The target is the cytidylate kinase family protein from Candidatus Aenigmatarchaeota archaeon (the chain shown may be one domain of it): MAVIVVSGMPGAGSSTVASLLAKRLNLRHFSAGDFFKKKAVESGVKEGETRRATEFLLTERGSRKDFHVDIDDLQRELAKAGNIVIDGKLSIRLLSGLYDVSVWLKAPDDVRARRISGRDGIPEKEALKAVKERDRIERQSFLRIYGFDTFSQENEAGIVVDTSDMTPEEIVNLIVKKMKESNKKGW
The starting binder, a nanobody (VHH), with both chains numbered sequentially: QVQLQESGGGLVQPGGSLRLSCAASGSISSLLAMGWYRQAPGKQREQVATIFVVGITMYADSVKGRFTISRDNAKNTVYLQMNSLKPEDTAVYYCNARSFRRGGGRSESWGQGTQVTVSS

Modelled complex:
């Protein structure tokens, strides 16, 4: 039974990479971030993928500890069931002891800003402000809720990937290569 | 509190098929997963199949490819389609429901069980 966890900086491509990795390895995929955004829509937060998740996190509902406990419980039960790739902003720390492979995706602020600028059709300068503000809001909110800095999970990951100038497919190829080099599960 | 009602058990010849049903009622808004366990005489209860609220399924190795779990959300009912049945599948089959754990320890509900007998 294989359990792979992907976390990373906002805008580093964690959900896309996790989805492709799961397909490559014929594993199931669960995204805690997608589940969180789905719950935000059910609570009436407007569309806008990045903006929706950040806005919901600041609401009274989205900041409640019991709500986050439900998402955490689901992730843990899925990890125990196995044969899955799980992505989530907190998953490396929260699922410690439950996975075989952990991946942290990172990129410099300017790289992430260019990706958002191209995706959303906004100037790079505005995208840079948005990236920095999103980092601040999410790190501060999760520090308040969980008591740790989400970016500190880089130090806990078995695989760290700087995604600068890489396609999602190239990132997945690198992850698989590194998994085979460690050879824990006969990858 | 979640209440579970199983149906669909019975006697079938080897190679035959049965479909089990489990309807959930009560406090169902907090369900995380539903599934089937079985217990043969003199053995411990074992997991057979689980379906999570997000649609992910799990199967015991002994039933993979023969059994299929599915869920009808409108009816809050899960089904276990059992094909290519073998004598070793003979057991009491129990529906199980698991709920999100919110500060308690209580997260499981069980049905009363339904007998499946595979006999030549």
């Amino acid at each position: 039974m294989a359990v792979i966890v992907v976390s990373g900086m906002p805008g580093a491509g964690s959900s896309t990479v996790a989805s492709l990795l799961a397909k490559r390895l014929n594993l199931r995929h669960f995204s805690a971030g997608d589940f969180f955004k789905k719950k935000a829509v059910e609570s009436g937060v407007k569309e806008g993928e990045t903006r929706r998740a950040t806005e919901f996190l600041l609401t009274e509902r989205g900041s409640r500890k019991d709500f986050h406990v439900d998402i955490d419980d689901l992730q843990r039960e899925l990890a125990k069931a196995g044969n899955i790739v799980i992505d989530g902003k907190l998953s490396i720390r929260l699922l410690s002891g439950l996975y075989d492979v952990s991946v942290w995706l990172k990129a410099p602020d300017d790289v992430r800003a260019r990706r958002i600028s191209g995706r959303d059709g906004i100037p790079e300068k505005e995208a840079l402000k948005a990236v920095k503000e999103r980092d601040r809001i999410e790190r501060q909110s999760f520090l308040r809720i969980y008591g740790f800095d989400t970016f500190s999970q880089e130090n806990e990951a078995g695989i760290v990937v700087d995604t600068s100038d890489m396609t999602p497919e190239e990132i997945v190829n690198l992850i698989v290569k590194k998994m085979k080099e460690s050879n824990k599960k006969g990858w | 509190q979640v209440q579970l009602q199983e149906s669909g058990g019975g006697l079938v010849q080897p190679g035959g098929s049965l479909r089990l049903s489990c309807a959930a009622s009560g406090s169902i808004s907090s369900l995380l997963a539903m599934g089937w366990y079985r217990q043969a005489p003199g053995k411990q209860r074992e997991q057979v199949a689980t379906i999570f609220v997000v649609g992910i399924t799990m199967y015991a190795d002994s039933v993979k490819g023969r059994f299929t779990i599915s869920r009808d959300n409108a009816k809050n009912t899960v089904y276990l389609q059992m094909n290519s049945l073998k004598p070793e599948d003979t057991a009491v089959y129990y529906c199980n429901a698991r709920s999100f754990r919110r500060g308690g320890g209580r997260s499981e509900s069980w049905g009363q069980g339904t007998q499946v007998t595979v006999s030549s």
Every structure and every verdict on binding below is computed, the verdicts being drawn from scores of predicted structures; nothing here is measured.

Does the p.Phe100Leu/p.Arg102Lys mutant represent an improvement in predicted binding to the target?
Result: No, a large regression is predicted, and the starting design remains the incumbent.
Both residues sit in CDR3, the third of the nanobody's binding loops. In the incumbent, Phe100 rests against target Asp70, and Arg102 touches the same aspartate and forms a salt bridge with it. The mutant has no reliable modelled placement, so its new contacts cannot be read. Lysine keeps the positive charge, so loss of charge is not the explanation; the missing aromatic ring of Phe100 may be.

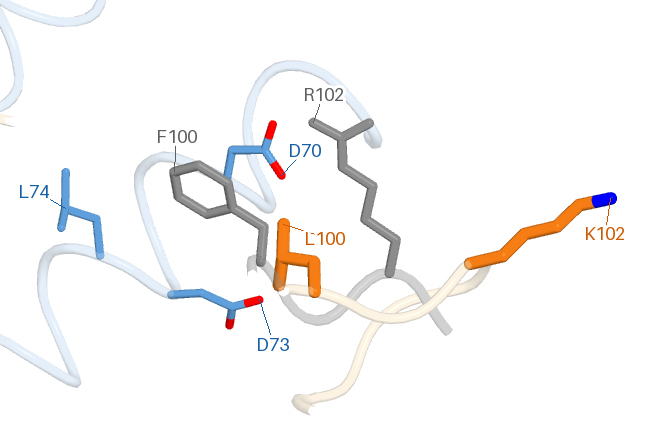
Close-up of p.Phe100Leu/p.Arg102Lys near target Asp70, Asp73 and Leu74, with the old side chains gray, the new ones orange and the target's residues blue. The close-ups each come from a single predicted structure, whose polar contacts are dashed; some don't hold up in repeat predictions, and the text doesn't count them.

What's the effect of p.Met58Trp/p.Arg98Asn on predicted binding to the target?
Result: Negative, and by a wide margin; the incumbent is unchanged.
Met58, in CDR2, lies against target Ala81, while Arg98, in CDR3, makes a salt bridge with target Glu77. The model does not settle on a dependable position for the mutant. Asparagine is uncharged and cannot replace that salt bridge, which probably contributes to the fall. The separate effect of the bulky tryptophan is unknown.

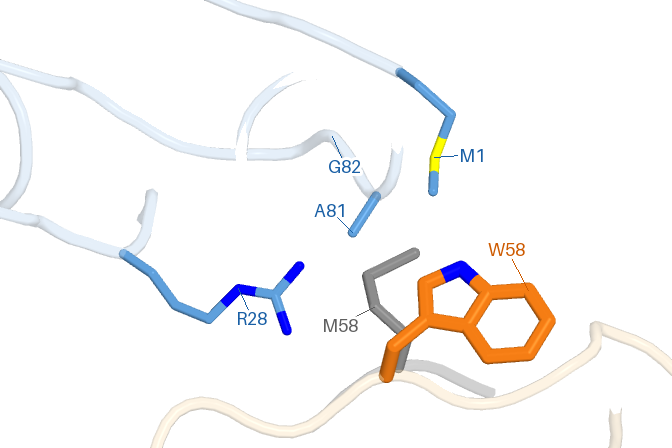
Close-up of p.Met58Trp with target Met1, Arg28, Ala81 and Gly82.

Thinking about p.Leu32Ser/p.Thr57Arg/p.Arg101Met for the binder. Worth it?
Result: Probably not; binding is predicted to fall sharply, and the incumbent stays.
Leu32, in CDR1, sits against target Asp73, Leu74 and Glu77. Thr57, in CDR2, uses its backbone to hydrogen-bond target Arg28, and Arg101, in CDR3, does the same with target Asp73 while also lying against it. None of these contacts can be traced in the mutant, whose pose is uncertain. One plausible problem is charge: Arg57 brings a second positive group near target Arg28. The replacements are not separated, so the blame cannot be divided.

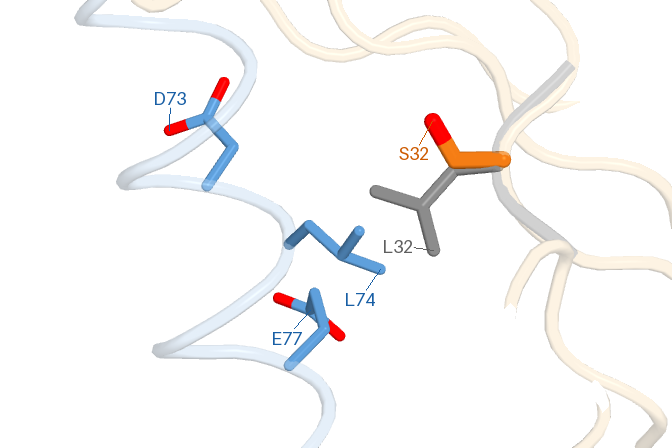
Close-up of p.Leu32Ser near target Asp73, Leu74 and Glu77, with the mutant laid onto the earlier design's pose.

Does the p.Phe52Ala/p.Ile56Met mutant represent an improvement in predicted binding to the target?
Result: No, a large regression is expected; the incumbent holds.
Both positions are in CDR2. Phe52 covers target Glu77, Leu78 and Ala81, and Ile56 also lies against Leu78. After the replacements, the computed complex is too uncertain to show what takes their place. Alanine is much smaller than phenylalanine and has no ring, so it likely leaves much of that surface uncovered. Methionine remains nonpolar, and its share of the loss is unclear.

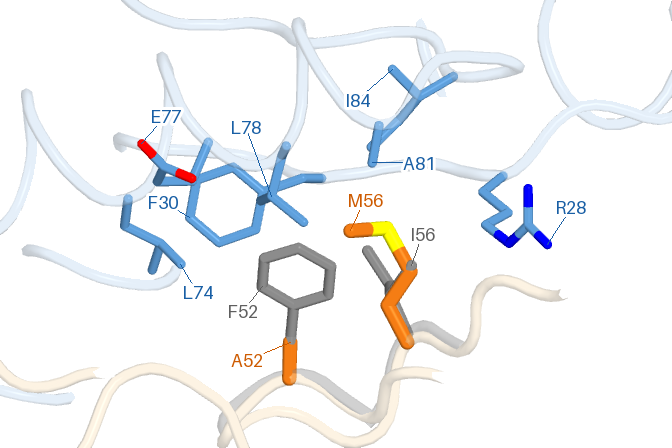
Close-up of p.Phe52Ala/p.Ile56Met around target Leu74, Glu77, Leu78 and Ala81, with the mutant laid onto the earlier design's pose.

What's the effect of p.Phe52Leu/p.Phe100Leu/p.Arg101His on predicted binding to the target?
Result: Negative, again heavily so; the incumbent is kept.
Phe52 meets target Glu77, Leu78 and Ala81 from CDR2. In CDR3, Phe100 touches target Asp70, and Arg101 contacts target Asp73 through both its backbone hydrogen bond and its packing. The mutant yields no trustworthy set of replacement contacts. Leucine is nonpolar like phenylalanine but lacks the aromatic ring, and losing two rings together may be costly. The histidine's part cannot be isolated.

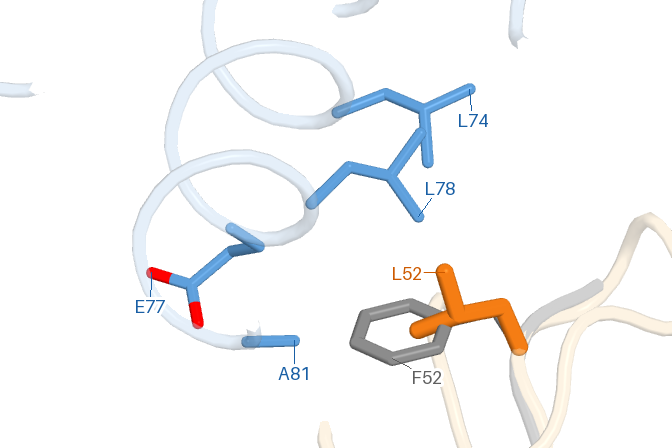
Close-up of p.Phe52Leu near target Leu74, Glu77, Leu78 and Ala81, with the mutant laid onto the earlier design's pose.

Thinking about p.Leu32Ile/p.Ile56Val/p.Arg102Gln for the binder. Worth it?
Result: Probably not; a steep drop in binding is predicted, and the incumbent carries on.
Leu32 in CDR1 borders target Asp73, Leu74 and Glu77; Ile56 in CDR2 borders target Leu78; Arg102 in CDR3 pairs with target Asp70. The model gives the mutant no secure pose. Isoleucine and valine are modest, nonpolar changes, whereas glutamine removes a positive charge facing an aspartate. That is the most obvious chemical loss, but the contacts do not prove it is the cause.

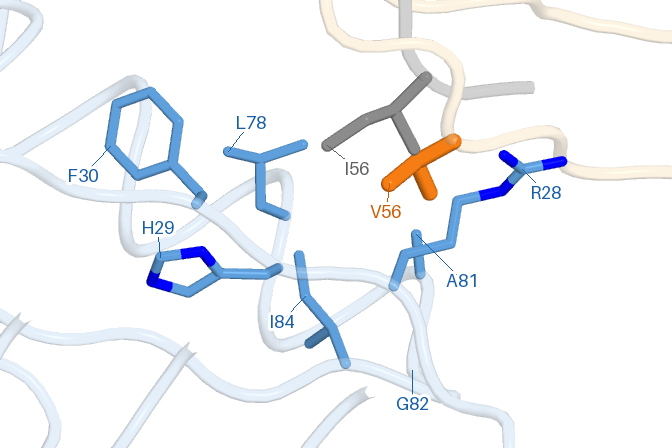
Close-up of p.Ile56Val with target Arg28, Phe30, Leu78 and Ala81 among the residues drawn.

Does the p.Thr57Val/p.Phe100Tyr mutant represent an improvement in predicted binding to the target?
Result: No, a large regression is predicted, leaving the incumbent in place.
Thr57, in CDR2, hydrogen-bonds target Arg28 through its backbone, and Phe100, in CDR3, lies against target Asp70. Valine still has a backbone, and tyrosine still has an aromatic ring, so neither contact is obviously ruled out. Even so, the mutant's position is not predicted with confidence. Tyrosine adds a polar hydroxyl and valine removes one, but the contacts do not explain so large a fall.

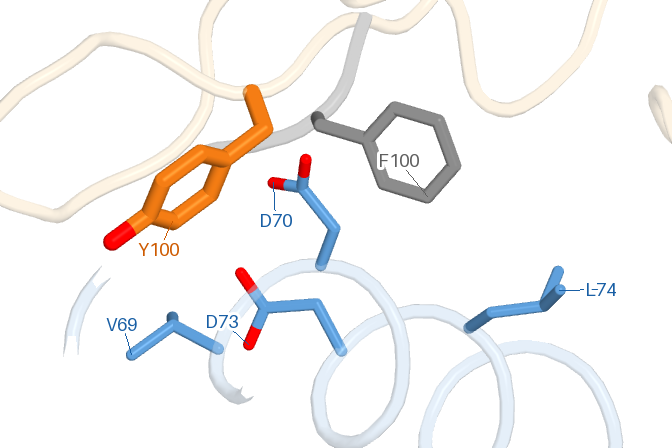
Close-up of p.Phe100Tyr near target Val69, Asp70, Asp73 and Leu74.

What's the effect of p.Phe52Gln/p.Arg102Gly on predicted binding to the target?
Result: Negative, with a large predicted loss; the incumbent does not change.
Phe52 in CDR2 covers target Glu77, Leu78 and Ala81, and Arg102 in CDR3 forms a salt bridge with target Asp70. No stable arrangement emerges for the mutant. Glutamine is polar and has no ring, so it probably suits the greasy Leu78 and Ala81 surface less well than phenylalanine. Glycine, with no side chain to offer, also gives up the salt bridge, and the two effects are entangled.

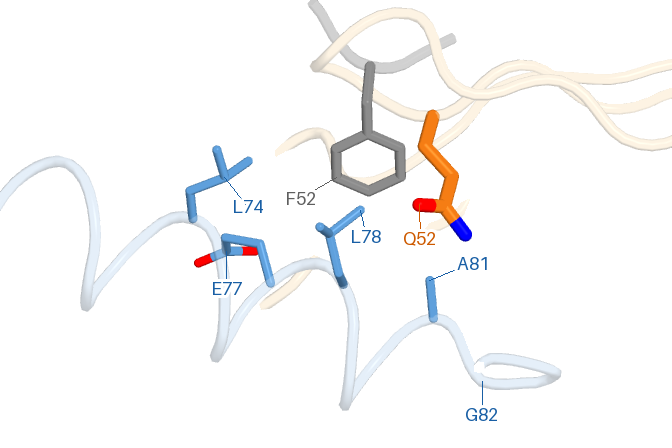
Close-up of p.Phe52Gln with target Leu74, Glu77, Leu78, Ala81 and Gly82.

Thinking about p.Met58Ile/p.Arg98Phe for the binder. Worth it?
Result: Probably not; binding is predicted to fall a long way, and the incumbent survives.
Met58 in CDR2 lies on target Ala81, and Arg98 in CDR3 is salt-bridged to target Glu77. The mutant's contacts are left undefined by an unsure model. Phenylalanine carries no charge to answer Glu77, which likely matters more than exchanging one nonpolar side chain for another at position 58, though the pair is not tested apart.

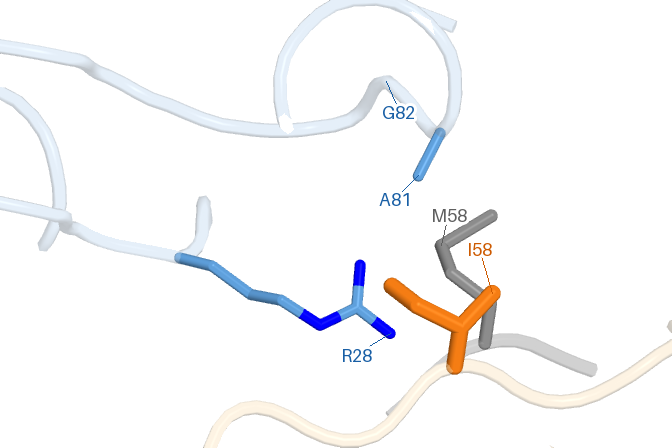
Close-up of p.Met58Ile with target Arg28, Ala81 and Gly82.

Does the p.Thr57Asp/p.Met58Asn mutant represent an improvement in predicted binding to the target?
Result: Yes, an improvement is predicted, and this mutant becomes the incumbent.
Both replacements are in CDR2. Position 57 keeps its backbone hydrogen bond to target Arg28, and the new aspartate adds a salt bridge to that arginine. At position 58, methionine only rests on target Ala81; asparagine stays against it and its side chain also hydrogen-bonds the backbone of target Ala81 and Gly82. Nearby, Ile56 gains contact with target Phe30. Opposite charge and added polarity plausibly account for the gain, shared in unknown proportion.

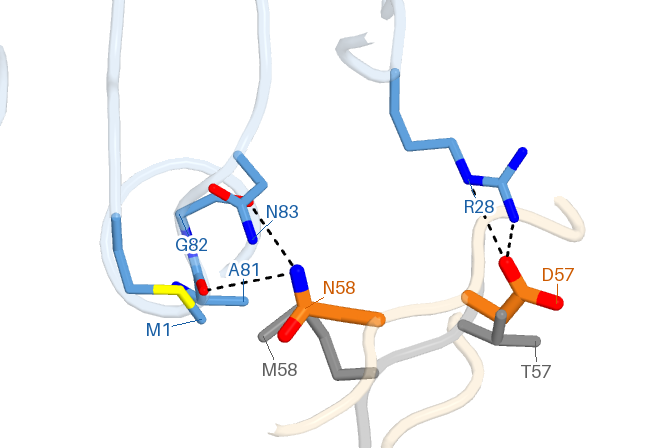
Close-up of p.Thr57Asp/p.Met58Asn with target Arg28, Ala81 and Gly82 among the residues drawn.

What's the effect of p.Phe52Ser/p.Arg102Asn on predicted binding to the target?
Result: Negative, by a large predicted margin; the incumbent with Asp57 and Asn58 stays.
Phe52 still covers target Glu77, Leu78 and Ala81, and Arg102 still pairs with target Asp70. With both replaced, the modelled interface loses its definition. Serine is small and polar where phenylalanine is large and aromatic, a probable handicap against Leu78 and Ala81. Asparagine's contribution is not isolated.

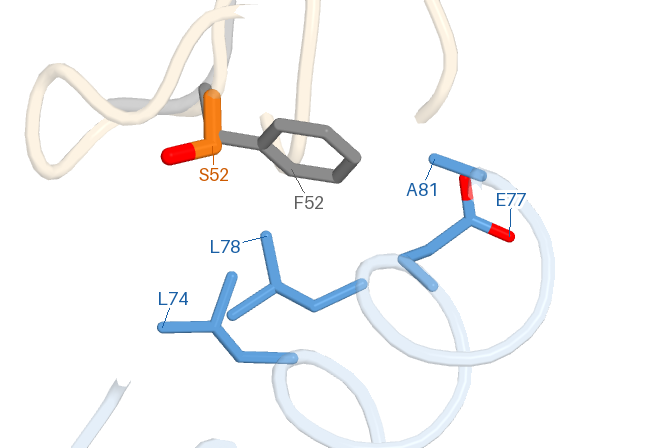
Close-up of p.Phe52Ser with target Leu74, Glu77, Leu78 and Ala81.

Thinking about p.Phe52Leu/p.Arg101Asp for the binder. Worth it?
Result: Probably not; a severe loss of binding is predicted, and the incumbent remains.
Phe52 sits on target Glu77, Leu78 and Ala81. Arg101 in CDR3 hydrogen-bonds target Asp73 through its backbone, although its positive charge lies uncomfortably close to target Lys80. Aspartate would relieve that clash but place a negative charge near Asp73, a likely source of repulsion. The mutant's pose is too doubtful to check this, and the leucine is a second suspect.

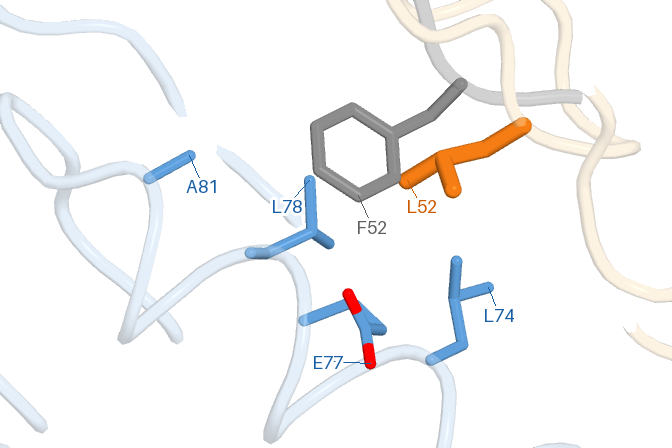
Close-up of p.Phe52Leu with target Leu74, Glu77, Leu78 and Ala81.

Does the p.Val54Pro/p.Arg101Ser mutant represent an improvement in predicted binding to the target?
Result: No, a large regression is predicted; the incumbent is retained.
Val54, in CDR2, nestles against target Phe30, Phe35 and Leu74. Arg101 makes its backbone hydrogen bond to target Asp73, near the like-charged Lys80. Neither set of contacts can be followed into the mutant, which lacks a credible pose. Serine removes the positive charge near Asp73, a possible cost, but proline is nonpolar like valine, and the contacts do not show which replacement does the damage.

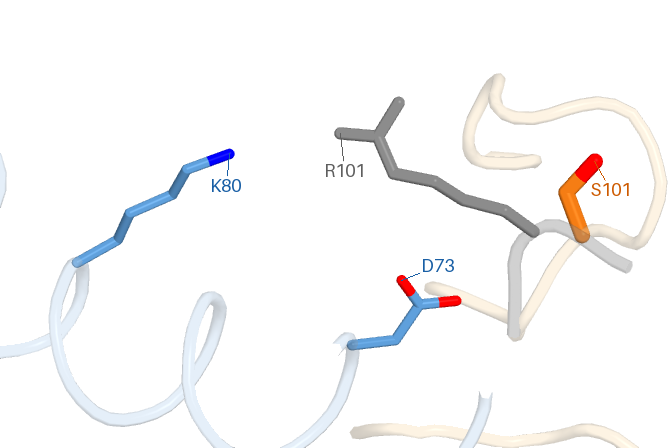
Close-up of p.Arg101Ser near target Asp73 and Lys80, with the mutant laid onto the earlier design's pose.

What's the effect of p.Asn58Met/p.Arg102Ile on predicted binding to the target?
Result: Negative, and strongly; the incumbent keeps its place.
This mutant restores the starting methionine at position 58. In the incumbent, the Asn58 side chain hydrogen-bonds the backbone of target Ala81 and Gly82, and Arg102 is salt-bridged to target Asp70. The model cannot place the mutant convincingly. Both new side chains are nonpolar and can supply neither interaction, which probably hurts, though their effects are combined.

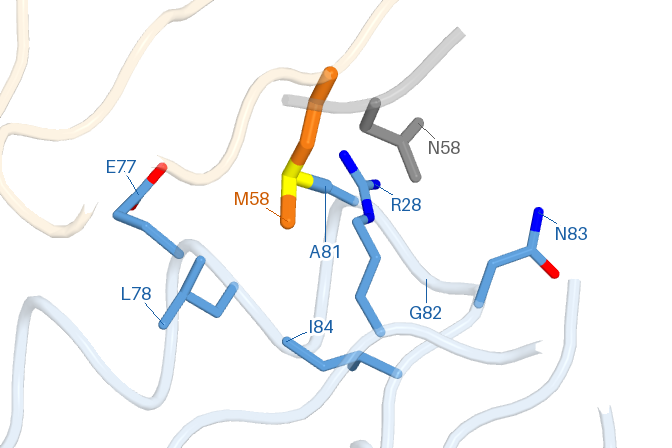
Close-up of p.Asn58Met with target Arg28, Ala81, Gly82 and Asn83 among the residues drawn.

Thinking about p.Phe52Asp/p.Arg102Asn for the binder. Worth it?
Result: Probably not; binding is predicted to drop greatly, so the incumbent stands.
Phe52 covers target Glu77, Leu78 and Ala81; Arg102 contacts target Asp70 and forms a salt bridge with it. The mutant's interface cannot be resolved with any assurance. Aspartate at position 52 replaces a nonpolar ring with a negative charge near Glu77, a likely mismatch. Asparagine again accompanies a Phe52 replacement, so its own effect stays hidden.

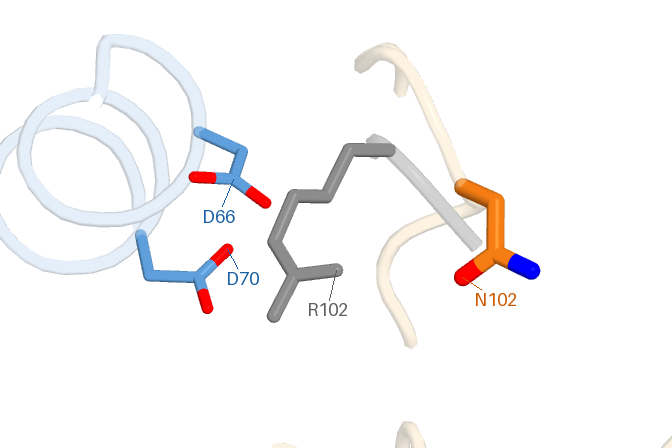
Close-up of p.Arg102Asn near target Asp66 and Asp70, with the mutant laid onto the earlier design's pose.

Does the p.Met34Val/p.Arg102Ser mutant represent an improvement in predicted binding to the target?
Result: Yes, an improvement is predicted, and the mutant becomes the new incumbent.
Position 34, in CDR1, has no steady target contact before or after. In CDR3, Arg102 gives up its salt bridge with target Asp70, but Ser102 hydrogen-bonds that residue through its backbone and makes a further hydrogen bond to it, while touching target Asp66. Val53 gains target Leu74, and Arg101 gains Val69. In exchange, Ile56 loses Phe30, Asn58 its hydrogen bond to Gly82, and Arg101 its backbone bond to Asp73. A small polar side chain seems to suit this spot, though valine's role is unresolved.

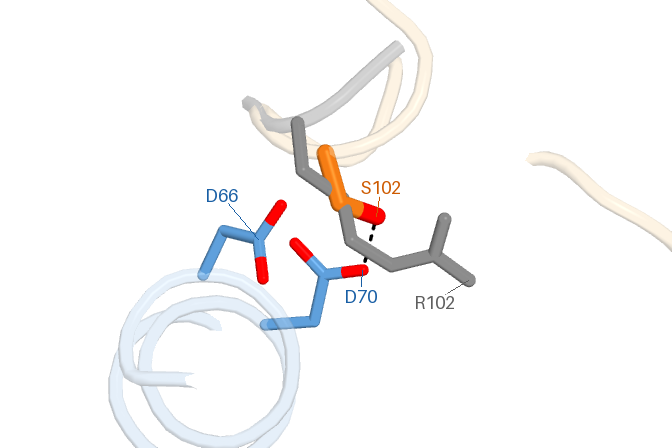
Close-up of p.Arg102Ser near target Asp66 and Asp70, with the old binder laid onto the new pose.

What's the effect of p.Ala33Arg/p.Asp57Thr/p.Arg98Lys on predicted binding to the target?
Result: Positive; the mutant is predicted to be better and replaces the incumbent.
Ala33, in CDR1, makes no steady target contact, whereas Arg33 forms a salt bridge with target Glu77. In CDR3, Lys98 preserves Arg98's salt bridge to that same glutamate and also lies against it. In CDR2, Thr57 retains the backbone hydrogen bond to target Arg28 that Asp57 makes in the incumbent. The extra positive charge facing Glu77 is the likeliest benefit, but the three replacements are not separated.

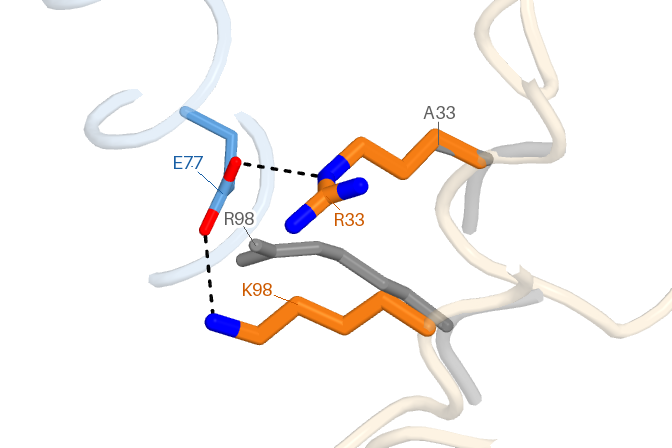
Close-up of p.Ala33Arg/p.Arg98Lys around target Glu77.

The last incumbent is the best design overall, predicted to bind far better than the start and modelled with a confident interface: QVQLQESGGGLVQPGGSLRLSCAASGSISSLLRVGWYRQAPGKQREQVATIFVVGITNYADSVKGRFTISRDNAKNTVYLQMNSLKPEDTAVYYCNAKSFRSGGGRSESWGQGTQVTVSS

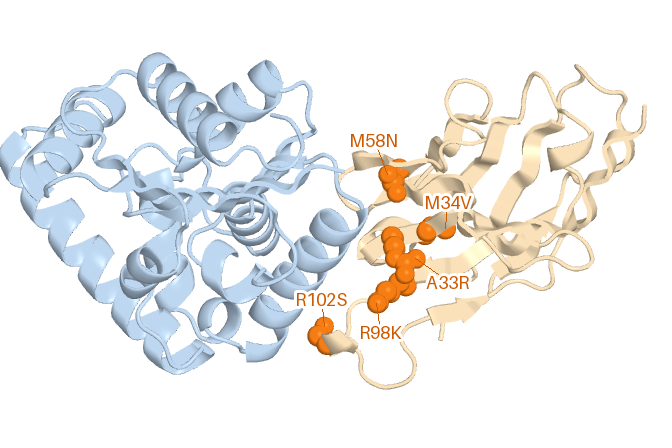
The whole final complex, with the target pale blue, the binder pale orange and the side chains that differ from the start as orange spheres.

What does this target want from a binder? The predictions favor an aromatic Phe52 over target Glu77, Leu78 and Ala81: alanine, leucine, glutamine, serine and aspartate all accompany large losses, though always alongside other replacements. They favor nonpolar Leu32, Val54 and Ile56 in their present places, and Phe100 beside Asp70, with the same caution about combined edits.

Facing Glu77, positive charge is favored: Arg33 and Lys98 both reach it in the final model, while mutants with asparagine or phenylalanine at 98 fare badly. Arg101, finally salt-bridged to Asp73, also looks worth keeping. Position 102 is subtler. Serine appears in a better design, but lysine, glutamine, glycine, asparagine and isoleucine appear only in worse ones, so neither charge nor polarity alone is a safe guide.

Near Arg28, threonine or aspartate at 57 is compatible with gains; arginine and valine are not supported. Asparagine at 58 is favored over methionine, tryptophan or isoleucine, although in the final model it only rests against Ala81. Above all, the predictions advise against shrinking Phe52 or placing negative charge beside the target's acidic Asp70, Asp73 and Glu77.